# Mutating an antibody Fv against a DUF1905 domain-containing protein

Target, a DUF1905 domain-containing protein from Actinomycetes: MSSQEFEFTAEVWQAPAGTWHFVALPEPVADEIADRHPRSGPGFGAVPVTVTVGGTTWSTSLFPDKARGTYVLPMKKPVLRAEGLEAGDRAGVRLRTGR

Starting Fv (heavy chain H: and light chain L:, each numbered sequentially): VH: EVQLVESGGGLVQPGGSLRLSCAASGFTISKYYMNWVRQAPGKGLEWVGEIRSKTFRGTTHYAESVKGRFTISRDDSKNSLYLQMNSLKTEDTAVYYCARYGPDPGSPSGYNAGLDPWGQGTTVTVSS VL: DIVMTQTPLSLSVTPGQPASISCKSSQSLMNQFGFNFLNWVLQKPGQSPQRLIYEASNRSSGVPDRFSGSGSGTDFTLKISRVEAEDVGVYYCMQSFGLPTFGQGTKLEIK

Backbone model:
């Protein structure tokens, strides 16, 4: 699979039962990633990514979210603190798929 | 208000075919995972299959009991879900429901799940 | 397939008394973020199924607070603190961690 870079803004939201925060990928970005990472099985369809928000870069995965019908990106707490982000804010996200 | 309405049920002989429809209103069907669930007379609920959102290219999955005989499809222009049932068996006799895997509209979080809404169901009888 | 096992399969309860239904899965329903993909569904007599509980413990909008869900991983419980006549029906647990599967159902009746 070839790597690609994407840039978008999305609202940070907090999971109802925990401390985890996420952004949902906009449909155009998610569509293109899904085209390049097709899935056929019932299991997880996580897509490894390198993510940059503001001055912070880290590795994680995109996860399919049945309720939203798109990928979600976990936003870890140190990134939120470093970038001054909280639930309800819009985050500028740059991510890279592949190697 | 979100709604699902199934139609197309009826009486069919074993080995026959039938196509069920599910019309959605109040939401865009292609943004969600959509499901078929059936209930044989006097029995519990049995998941039949799913079609995933447009983001996931409408990929379908089926219960083993129907794999190769049933096909789920979606027509985004009609906001409708379909279940094509071929090579029907008497054990396929059931009420068939469509259901959305979707959010709780009253939830402030927006990250929630479960089958909601459900349609009213349509009855399929496979009998010789 | 993930097997869902409910106990008991039927309950007969005096109005105003509590009820408890157990659901066990053949594998963990918890993801790496701590979400449990366990749902409770109620089917009242002559009606379509309706979502009751999602993510093990979250009540759907409009569900009375006498219903509560608990548990994690493989063991889950639905409790009704005070059963009312309108609570009669069949209760199903359903996992959505993988391809959905249902428990056998628990029929709740009023004594």
């Amino acid at each position: 699979m070839s790597s690609q870079e994407f840039e978008f803004t999305a609202e940070v939201w907090q999971a109802p039962a925990g401390t985890w925060h996420f952004v949902a990928l906009p449909e155009p970005v998610a569509d293109e990633i899904a085209d390049r990472h097709p899935r056929s099985g019932p299991g997880f369809g996580a897509v490894p990514v390198t993510v940059t928000v503001g001055g912070t870069t880290w590795s994680t995965s995109l996860f399919p979210d049945k309720a939203r019908g798109t990928y979600v990106l976990p936003m870890k707490k140190p990134v939120l603190r470093a970038e001054g982000l909280e639930a309800g804010d819009r985050a500028g996200v740059r991510l890279r798929t592949g190697r | 208000e979100v709604q699902l309405v199934e139609s197309g049920g009826g009486l069919v002989q074993p080995g026959g075919s039938l196509r069920l429809s599910c019309a959605a209103s109040g939401f865009t069907i292609s943004k969600y995972y959509m499901n078929w669930v059936r209930q044989a007379p006097g029995k519990g609920l049995e998941w039949v299959g799913e079609i995933r959102s447009k983001t996931f290219r409408g990929t379908t999955h089926y219960a083993e009991s129907v794999k190769g005989r049933f096909t789920i499809s979606r027509d985004d222009s009609k906001n409708s879900l379909y279940l094509q049932m071929n090579s029907l068996k008497t054990e396929d006799t059931a009420v068939y429901y469509c259901a959305r895997y979707g959010p709780d509209p009253g939830s402030p979080s927006g990250y929630n799940a479960g089958l909601d809404p459900w349609g009213q169901g349509t009855t399929v009888t496979v009998s010789s | 397939d993930i097997v869902m096992t409910q106990t008991p399969l039927s309950l007969s309860v005096t109005p105003g008394q509590p009820a408890s239904i157990s659901c066990k899965s053949s594998q963990s329903l918890m993801n790496q973020f701590g979400f449990n993909f366990l749902n409770w569904v109620l089917q009242k007599p002559g009606q379509s199924p309706q979502r009751l509980i999602y993510e093990a413990s979250n009540r759907s909008s409009g569900v009375p607070d006498r219903f509560s869900g608990s548990g994690s991983g493989t063991d889950f419980t639905l409790k009704i603190s005070r059963v009312e006549a309108e609570d009669v029906g069949v209760y199903y647990c359903m996992q959505s961690f993988g391809l959905p599967t249902f428990g056998q159902g628990t029929k709740l009746e009023i004594k």

All structures and binding changes described here are computed predictions, not laboratory measurements.

## L:Leu99Phe

Problem: In CDR-L3, L:Leu99 rests against target Pro42. What does an aromatic ring do here?

Solution: L:Leu99Phe is predicted to be neutral. The ring keeps the Pro42 contact and reaches target Gly41, and the heavy chain picks up contacts with target Ala34, Gly41 and Gly69. These additions bring no clear advantage, so the starting design remains the running best.

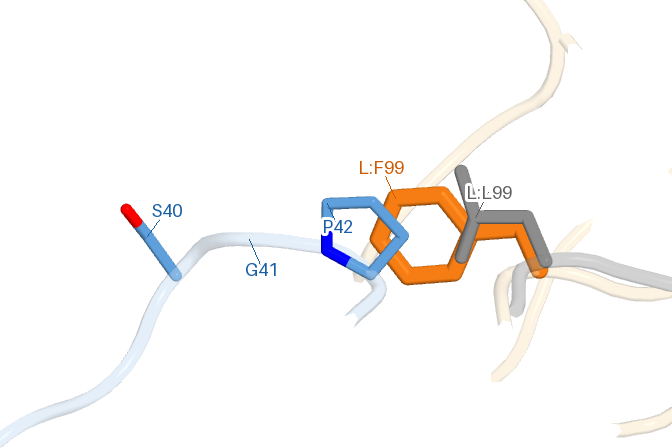
L:Leu99Phe beside target Ser40, Gly41 and Pro42, with the old side chain gray, the new one orange and target residues blue. These views use one predicted model apiece and draw its polar contacts as dashes; a bond that most other predictions lack is treated as absent in the text.

## H:Lys31Arg + H:Tyr101Asn + L:Gln32Pro

Problem: What happens when CDR-H1, CDR-H3 and CDR-L1 change together?

Solution: H:Lys31Arg + H:Tyr101Asn + L:Gln32Pro is computed to be strongly unfavorable. Beforehand, H:Lys31 grazes target Arg68 and Gly69, H:Tyr101 lies against Lys66 and Ala67, and L:Gln32 meets Phe63. The variant cannot be placed reliably on the target, so its new contacts are unknown, and no single mutation can be blamed.

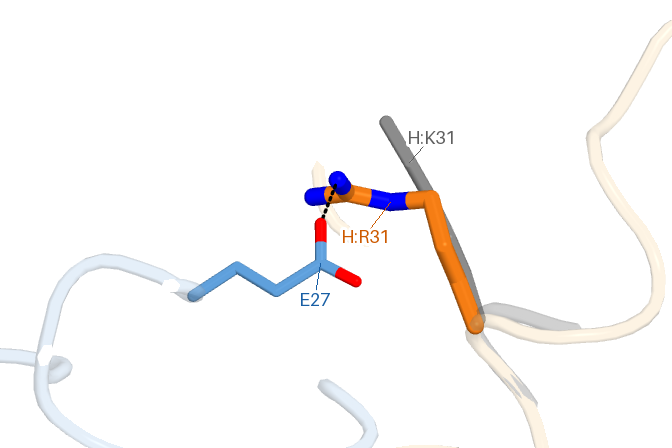
H:Lys31Arg with target Glu27.

## H:Tyr111Met

Problem: Can flexible methionine stand in for this CDR-H3 tyrosine?

Solution: With H:Tyr111Met, predicted affinity is about the same. Tyrosine contacts target Trp13, Pro16 and Asp65, whereas methionine settles against Phe22, which loses its contact with L:Phe35. The position seems to tolerate different packing arrangements. The mutation is not kept.

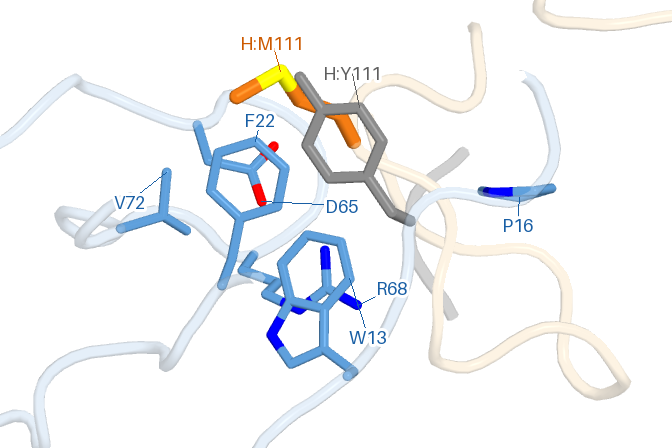
H:Tyr111Met among target Trp13, Pro16, Phe22 and Asp65.

## H:Arg52Asn

Problem: H:Arg52 in CDR-H2 sits near target Arg39, another positive charge. What follows from making it uncharged?

Solution: H:Arg52Asn is predicted to be neutral. The like-charge pairing disappears, but asparagine finds no lasting partner. Elsewhere, H:Phe56 gains target Phe44, and H:His61 hydrogen-bonds to the Pro42 backbone as L:Leu99 loses that residue. The starting design stays the running best.

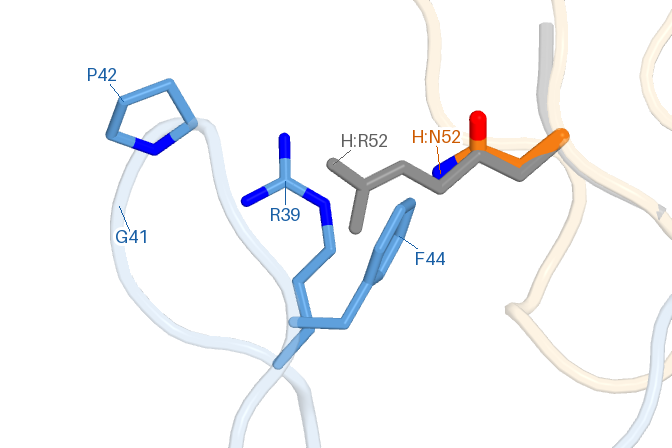
H:Arg52Asn near target Arg39, Gly41, Pro42 and Phe44.

## H:Arg52Glu

Problem: What if the same position carries a negative charge?

Solution: H:Arg52Glu is computed to be favorable and becomes the running best. Glutamate forms a salt bridge with target Arg39, where arginine presented a like charge. Since asparagine also removes the positive charge without helping, the gain probably depends on creating an attraction.

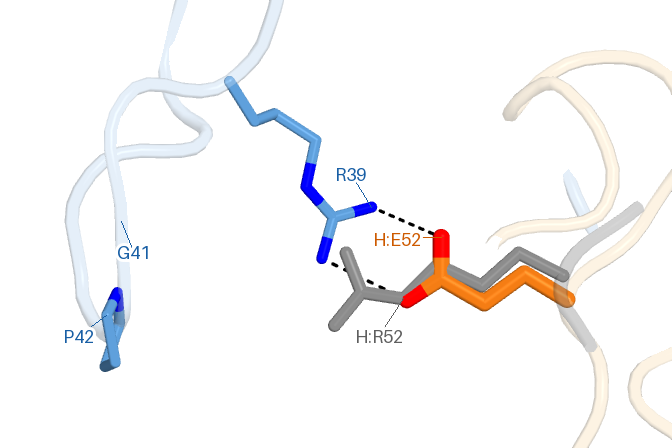
H:Arg52Glu with target Arg39, Gly41 and Pro42.

## H:Asn112Glu

Problem: How does a glutamate fare at this CDR-H3 position?

Solution: H:Asn112Glu leaves predicted affinity essentially unchanged. Asparagine only brushes target Ala67, and glutamate makes no consistent contact. Unlike H:Glu52, this charge finds no partner, which may explain its lack of effect. It is not carried forward.

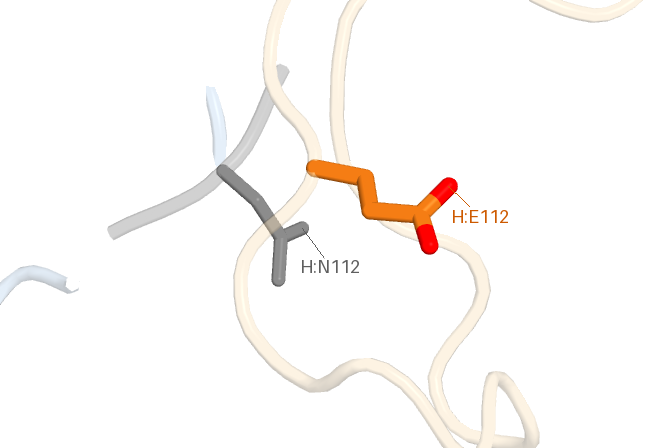
H:Asn112Glu, with no target residue near enough to be drawn.

## H:Phe56Leu + H:Tyr111Leu + H:Ala113Leu

Problem: What comes of placing one leucine in CDR-H2 and two in CDR-H3?

Solution: H:Phe56Leu + H:Tyr111Leu + H:Ala113Leu is predicted to be neutral and is set aside. H:Leu56 keeps target Gly69, Thr70 and Tyr71 but loses Pro64. H:Leu111 trades Trp13 and Asp65 for Phe22, and H:Leu113 touches Ala67 as alanine does.

Nearby CDR-H2 residues gain packing against target Glu27, Ala34 and Asp35, while the hydrogen bonds from H:Thr55 to Asp31 and from L:Ser96 to Lys66 disappear. Gains and losses may cancel.

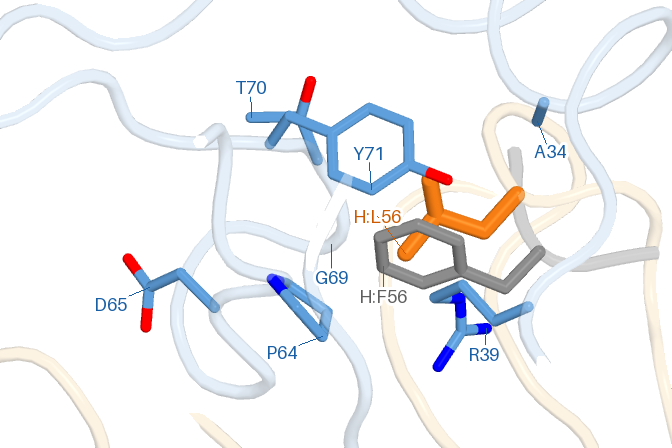
H:Phe56Leu beside target Pro64, Gly69, Thr70 and Tyr71.

## L:Ser96Gln

Problem: L:Ser96 in CDR-L3 contacts the target through its backbone. Does a longer side chain matter?

Solution: Predicted affinity is lower with L:Ser96Gln, so serine stays. The backbone hydrogen bond to target Lys66 gives way to a glancing contact, although H:Thr55 gains a bond to the Gly69 backbone and H:Tyr111 reaches Pro16. Glutamine's bulk may shift the loop, which is one way a side chain can alter a backbone interaction.

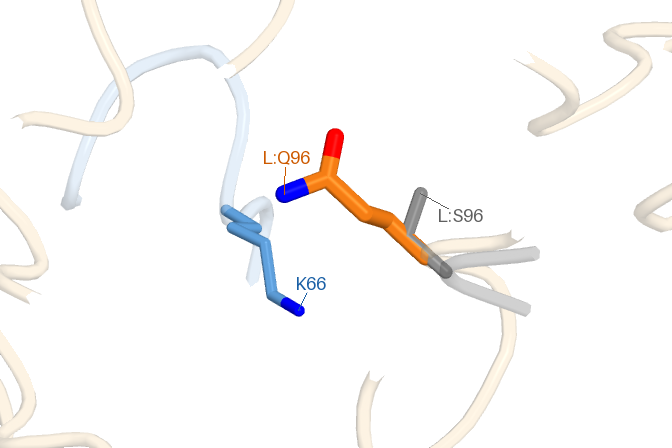
L:Ser96Gln with target Lys66.

## H:Arg57Lys

Problem: H:Arg57 in CDR-H2 faces an acidic target helix. What does exchanging one positive residue for another do?

Solution: H:Arg57Lys is predicted to be beneficial and joins H:Arg52Glu in the running best. Arginine hydrogen-bonds to the backbone of target Asp31 and forms a salt bridge with Asp35. Lysine retains the salt bridge and also packs against Ala34 and Asp35, suggesting that its slimmer end lets it fit the helix more closely.

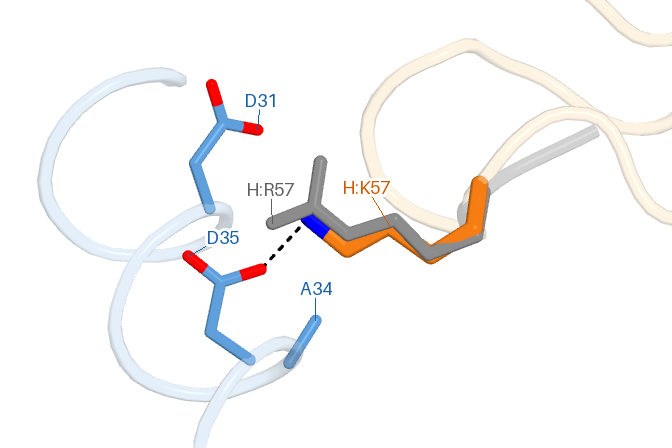
H:Arg57Lys alongside target Asp31, Ala34 and Asp35.

## H:Ser53His

Problem: H:Ser53 in CDR-H2 touches target Gly69 and hydrogen-bonds to its backbone. How does histidine compare?

Solution: H:Ser53His is computed to be highly unfavorable and is discarded. Histidine preserves both Gly69 interactions, and new salt bridges link H:Lys31 to target Glu27 and H:Glu50 to Lys66. L:Ser96 loses its bond to Lys66, but that also happens in the neutral triple-leucine variant. The contacts do not explain so large a drop, though crowding by the ring is possible.

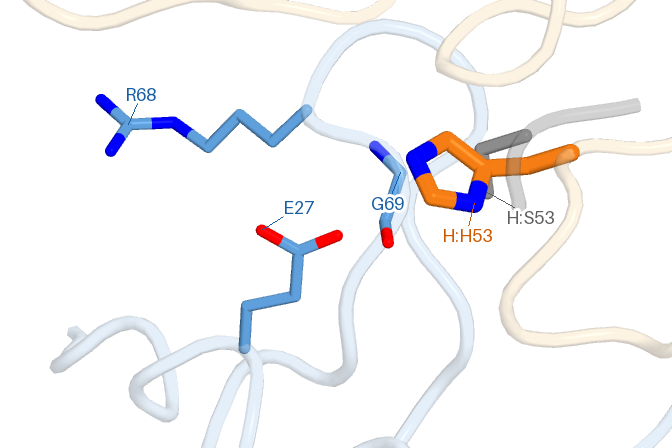
H:Ser53His near target Glu27, Arg68 and Gly69.

## H:Thr55Arg

Problem: H:Thr55 in CDR-H2 lies against target Ala30 and hydrogen-bonds to Asp31. What does a long, positive side chain do here?

Solution: Predicted affinity is far lower with H:Thr55Arg, and threonine stays. Arginine pairs with Asp31, contacts Ala30 and Ala34, and bonds to the Gly69 backbone. The H:Lys31 and H:Glu50 salt bridges appear again. However, H:Ser53 and H:Phe56 both lose their hold on target Gly69. Arginine seems to make its contacts at its neighbors' expense.

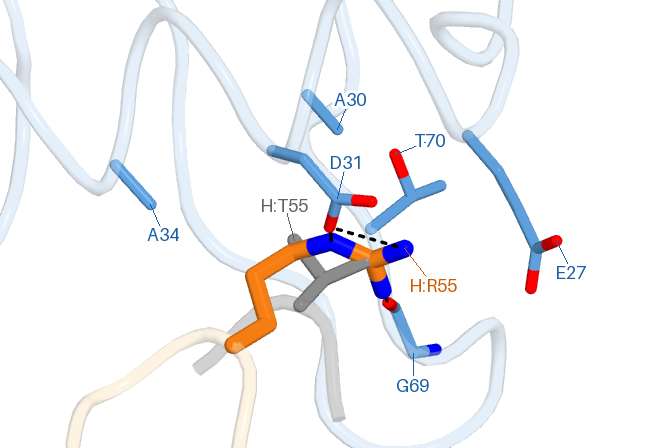
H:Thr55Arg with target Ala30, Asp31, Ala34 and Gly69.

## H:Ser53Phe

Problem: How does a nonpolar ring fare opposite target Gly69?

Solution: H:Ser53Phe is predicted to be severely deleterious and is not kept. Phenylalanine lacks serine's hydroxyl, and the variant yields no trustworthy arrangement in which to check the Gly69 contacts. Together with the histidine result, this suggests that the site has little room for a ring, polar or otherwise.

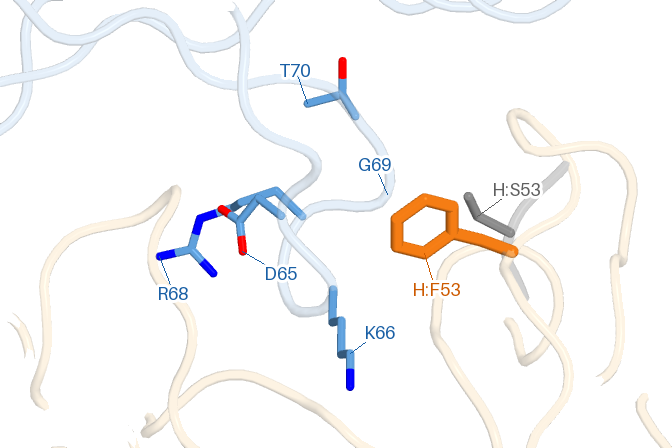
H:Ser53Phe with target Asp65, Lys66, Arg68, Gly69 and Thr70.

## H:Ser53Asp + H:Ser109Arg + L:Gln32Tyr

Problem: What results from new charges in CDR-H2 and CDR-H3 plus a tyrosine in CDR-L1?

Solution: H:Ser53Asp + H:Ser109Arg + L:Gln32Tyr is computed to be very unfavorable, leaving the running best unchanged. H:Asp53 still touches target Gly69 but loses the hydrogen bond. H:Arg109 keeps its backbone bond to Arg68 and adds a salt bridge with Glu11. L:Tyr32 contacts Trp20 in place of Phe63, and L:Ser96 loses its bond to Lys66. The other H:Ser53 variants make that position a suspect, but its share is not isolated.

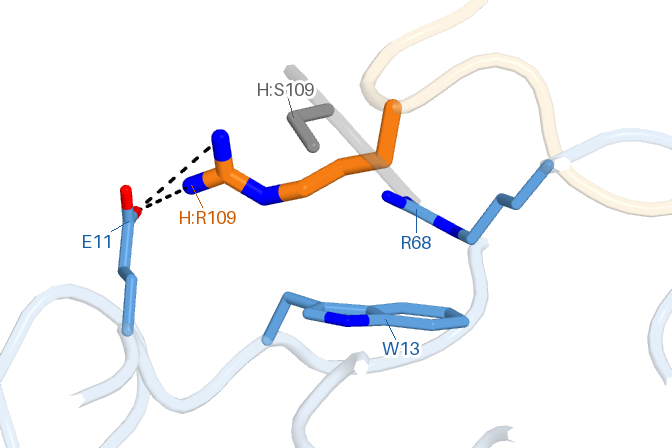
H:Ser109Arg beside target Glu11, Trp13 and Arg68.

## H:Lys54Asn + H:Thr55His + L:Phe35Val

Problem: What happens when two adjacent CDR-H2 residues change and a CDR-L1 side chain shrinks?

Solution: With H:Lys54Asn + H:Thr55His + L:Phe35Val, predicted affinity is much lower, and the variant is dropped. H:Asn54 hydrogen-bonds to target Glu27, which lysine only skims. H:His55 contacts Glu27, Ala30 and Thr70 but gives up the bond to Asp31. L:Val35 loses Phe22 and scarcely reaches Ala15, both contacted by the original ring, and H:Tyr101 loses Ala67. Lost aromatic packing and extra bulk at H:55 are both plausible causes.

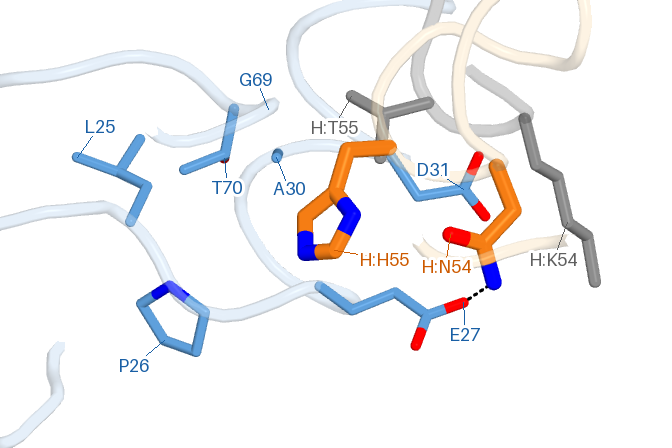
H:Lys54Asn + H:Thr55His near target Glu27, Ala30, Asp31 and Thr70.

## H:Pro103Leu + H:Pro108Gly + L:Glu55Ser

Problem: What follows from replacing two CDR-H3 prolines and a CDR-L2 glutamate?

Solution: H:Pro103Leu + H:Pro108Gly + L:Glu55Ser is predicted to be beneficial, and all three enter the running best. H:Leu103 packs against target Ala67 and Arg68, where proline hardly reaches Ala67. H:108 has no persistent contact before or after, and L:Ser55 loses glutamate's faint contacts with Pro16 and Ala17. The backbone bond from H:Ser109 to Arg68 also disappears.

Leucine's packing is the most visible gain, but altered loop flexibility or removal of the negative charge could contribute too.

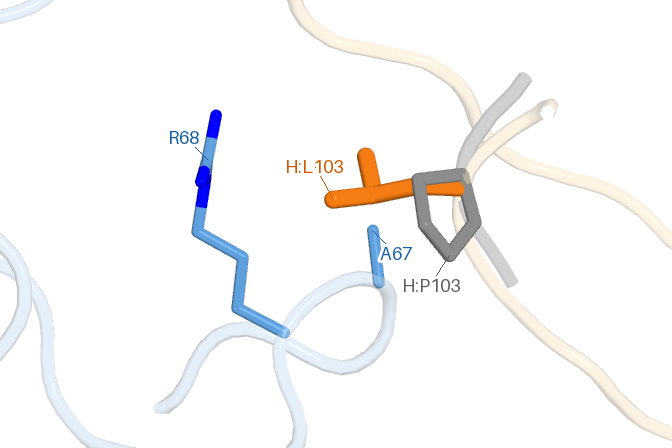
H:Pro103Leu with target Ala67 and Arg68.

## L:Phe33Tyr

Problem: L:Phe33 in CDR-L1 nestles among target Trp20, Phe22, Phe63 and Pro74. What does adding a hydroxyl do?

Solution: L:Phe33Tyr is computed to be unfavorable, so phenylalanine remains. Tyrosine contacts the same residues, but neighboring L:Gln32 loses Phe63. A hydroxyl is costly to remove from water without a hydrogen-bond partner, which may make it a poor match for this hydrophobic patch.

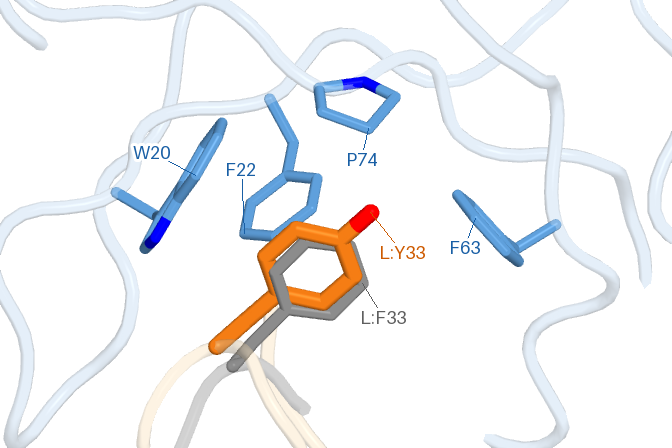
L:Phe33Tyr among target Trp20, Phe22, Phe63 and Pro74.

## H:Gly102Ile

Problem: How does CDR-H3 respond to a branched side chain in place of glycine?

Solution: H:Gly102Ile is predicted to be strongly deleterious and is rejected. Both residues make only marginal contact with target Ala67, so the contacts offer no explanation. Glycine may permit a loop shape that isoleucine cannot adopt.

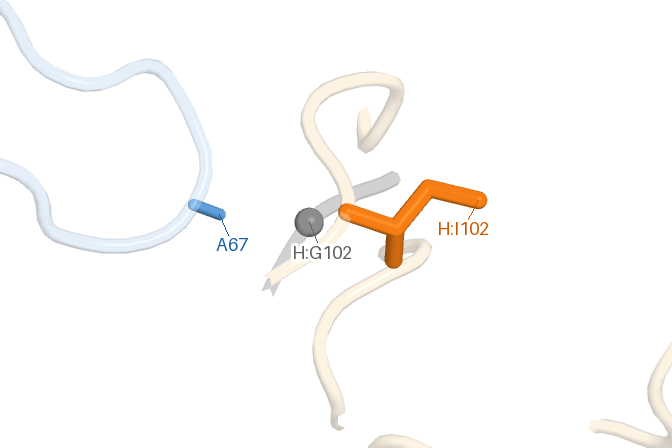
H:Gly102Ile near target Ala67.

## H:Arg52Glu + H:Arg57Lys + H:Pro103Leu + H:Pro108Gly + L:Glu55Ser

The best design overall carries these five mutations. Its predicted affinity is much higher than that of the starting design, and its interface is modelled with confidence.

Final Fv: VH: EVQLVESGGGLVQPGGSLRLSCAASGFTISKYYMNWVRQAPGKGLEWVGEIESKTFKGTTHYAESVKGRFTISRDDSKNSLYLQMNSLKTEDTAVYYCARYGLDPGSGSGYNAGLDPWGQGTTVTVSS VL: DIVMTQTPLSLSVTPGQPASISCKSSQSLMNQFGFNFLNWVLQKPGQSPQRLIYSASNRSSGVPDRFSGSGSGTDFTLKISRVEAEDVGVYYCMQSFGLPTFGQGTKLEIK

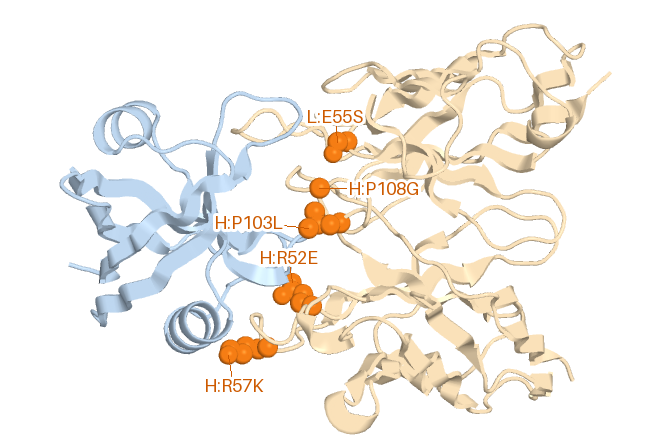
The final complex, with the target pale blue, the binder pale orange and side chains that differ from the start as orange spheres.

## What this target wants from a binder

In CDR-H2, the predictions favor complementary charges that fit: glutamate at H:52 opposite target Arg39, and lysine at H:57 against Asp35. Between them they favor small polar residues, H:Ser53 at target Gly69 and H:Thr55 at Ala30 and Asp31, with hydrophobic H:Phe56 against Pro64 and Tyr71.

The target's aromatic patch around Phe22 and Phe63 is met by nonpolar rings at L:Phe33 and L:Phe35. Target Lys66 is held by H:Tyr33, H:Tyr101 and the backbones of L:Ser96 and L:Gly98. Next to it, H:Leu103 covers Ala67 and Arg68, and is favored as part of a set with H:Gly108 and L:Ser55.

The predictions argue against bulky residues at H:53 and H:55, isoleucine at H:102, glutamine at L:96 and a hydroxyl on L:Phe33. The substitutions tried at L:99, H:111 and H:112 make little difference. Extra contacts, even salt bridges, do not ensure higher predicted affinity, so each is best weighed against what its neighbors lose.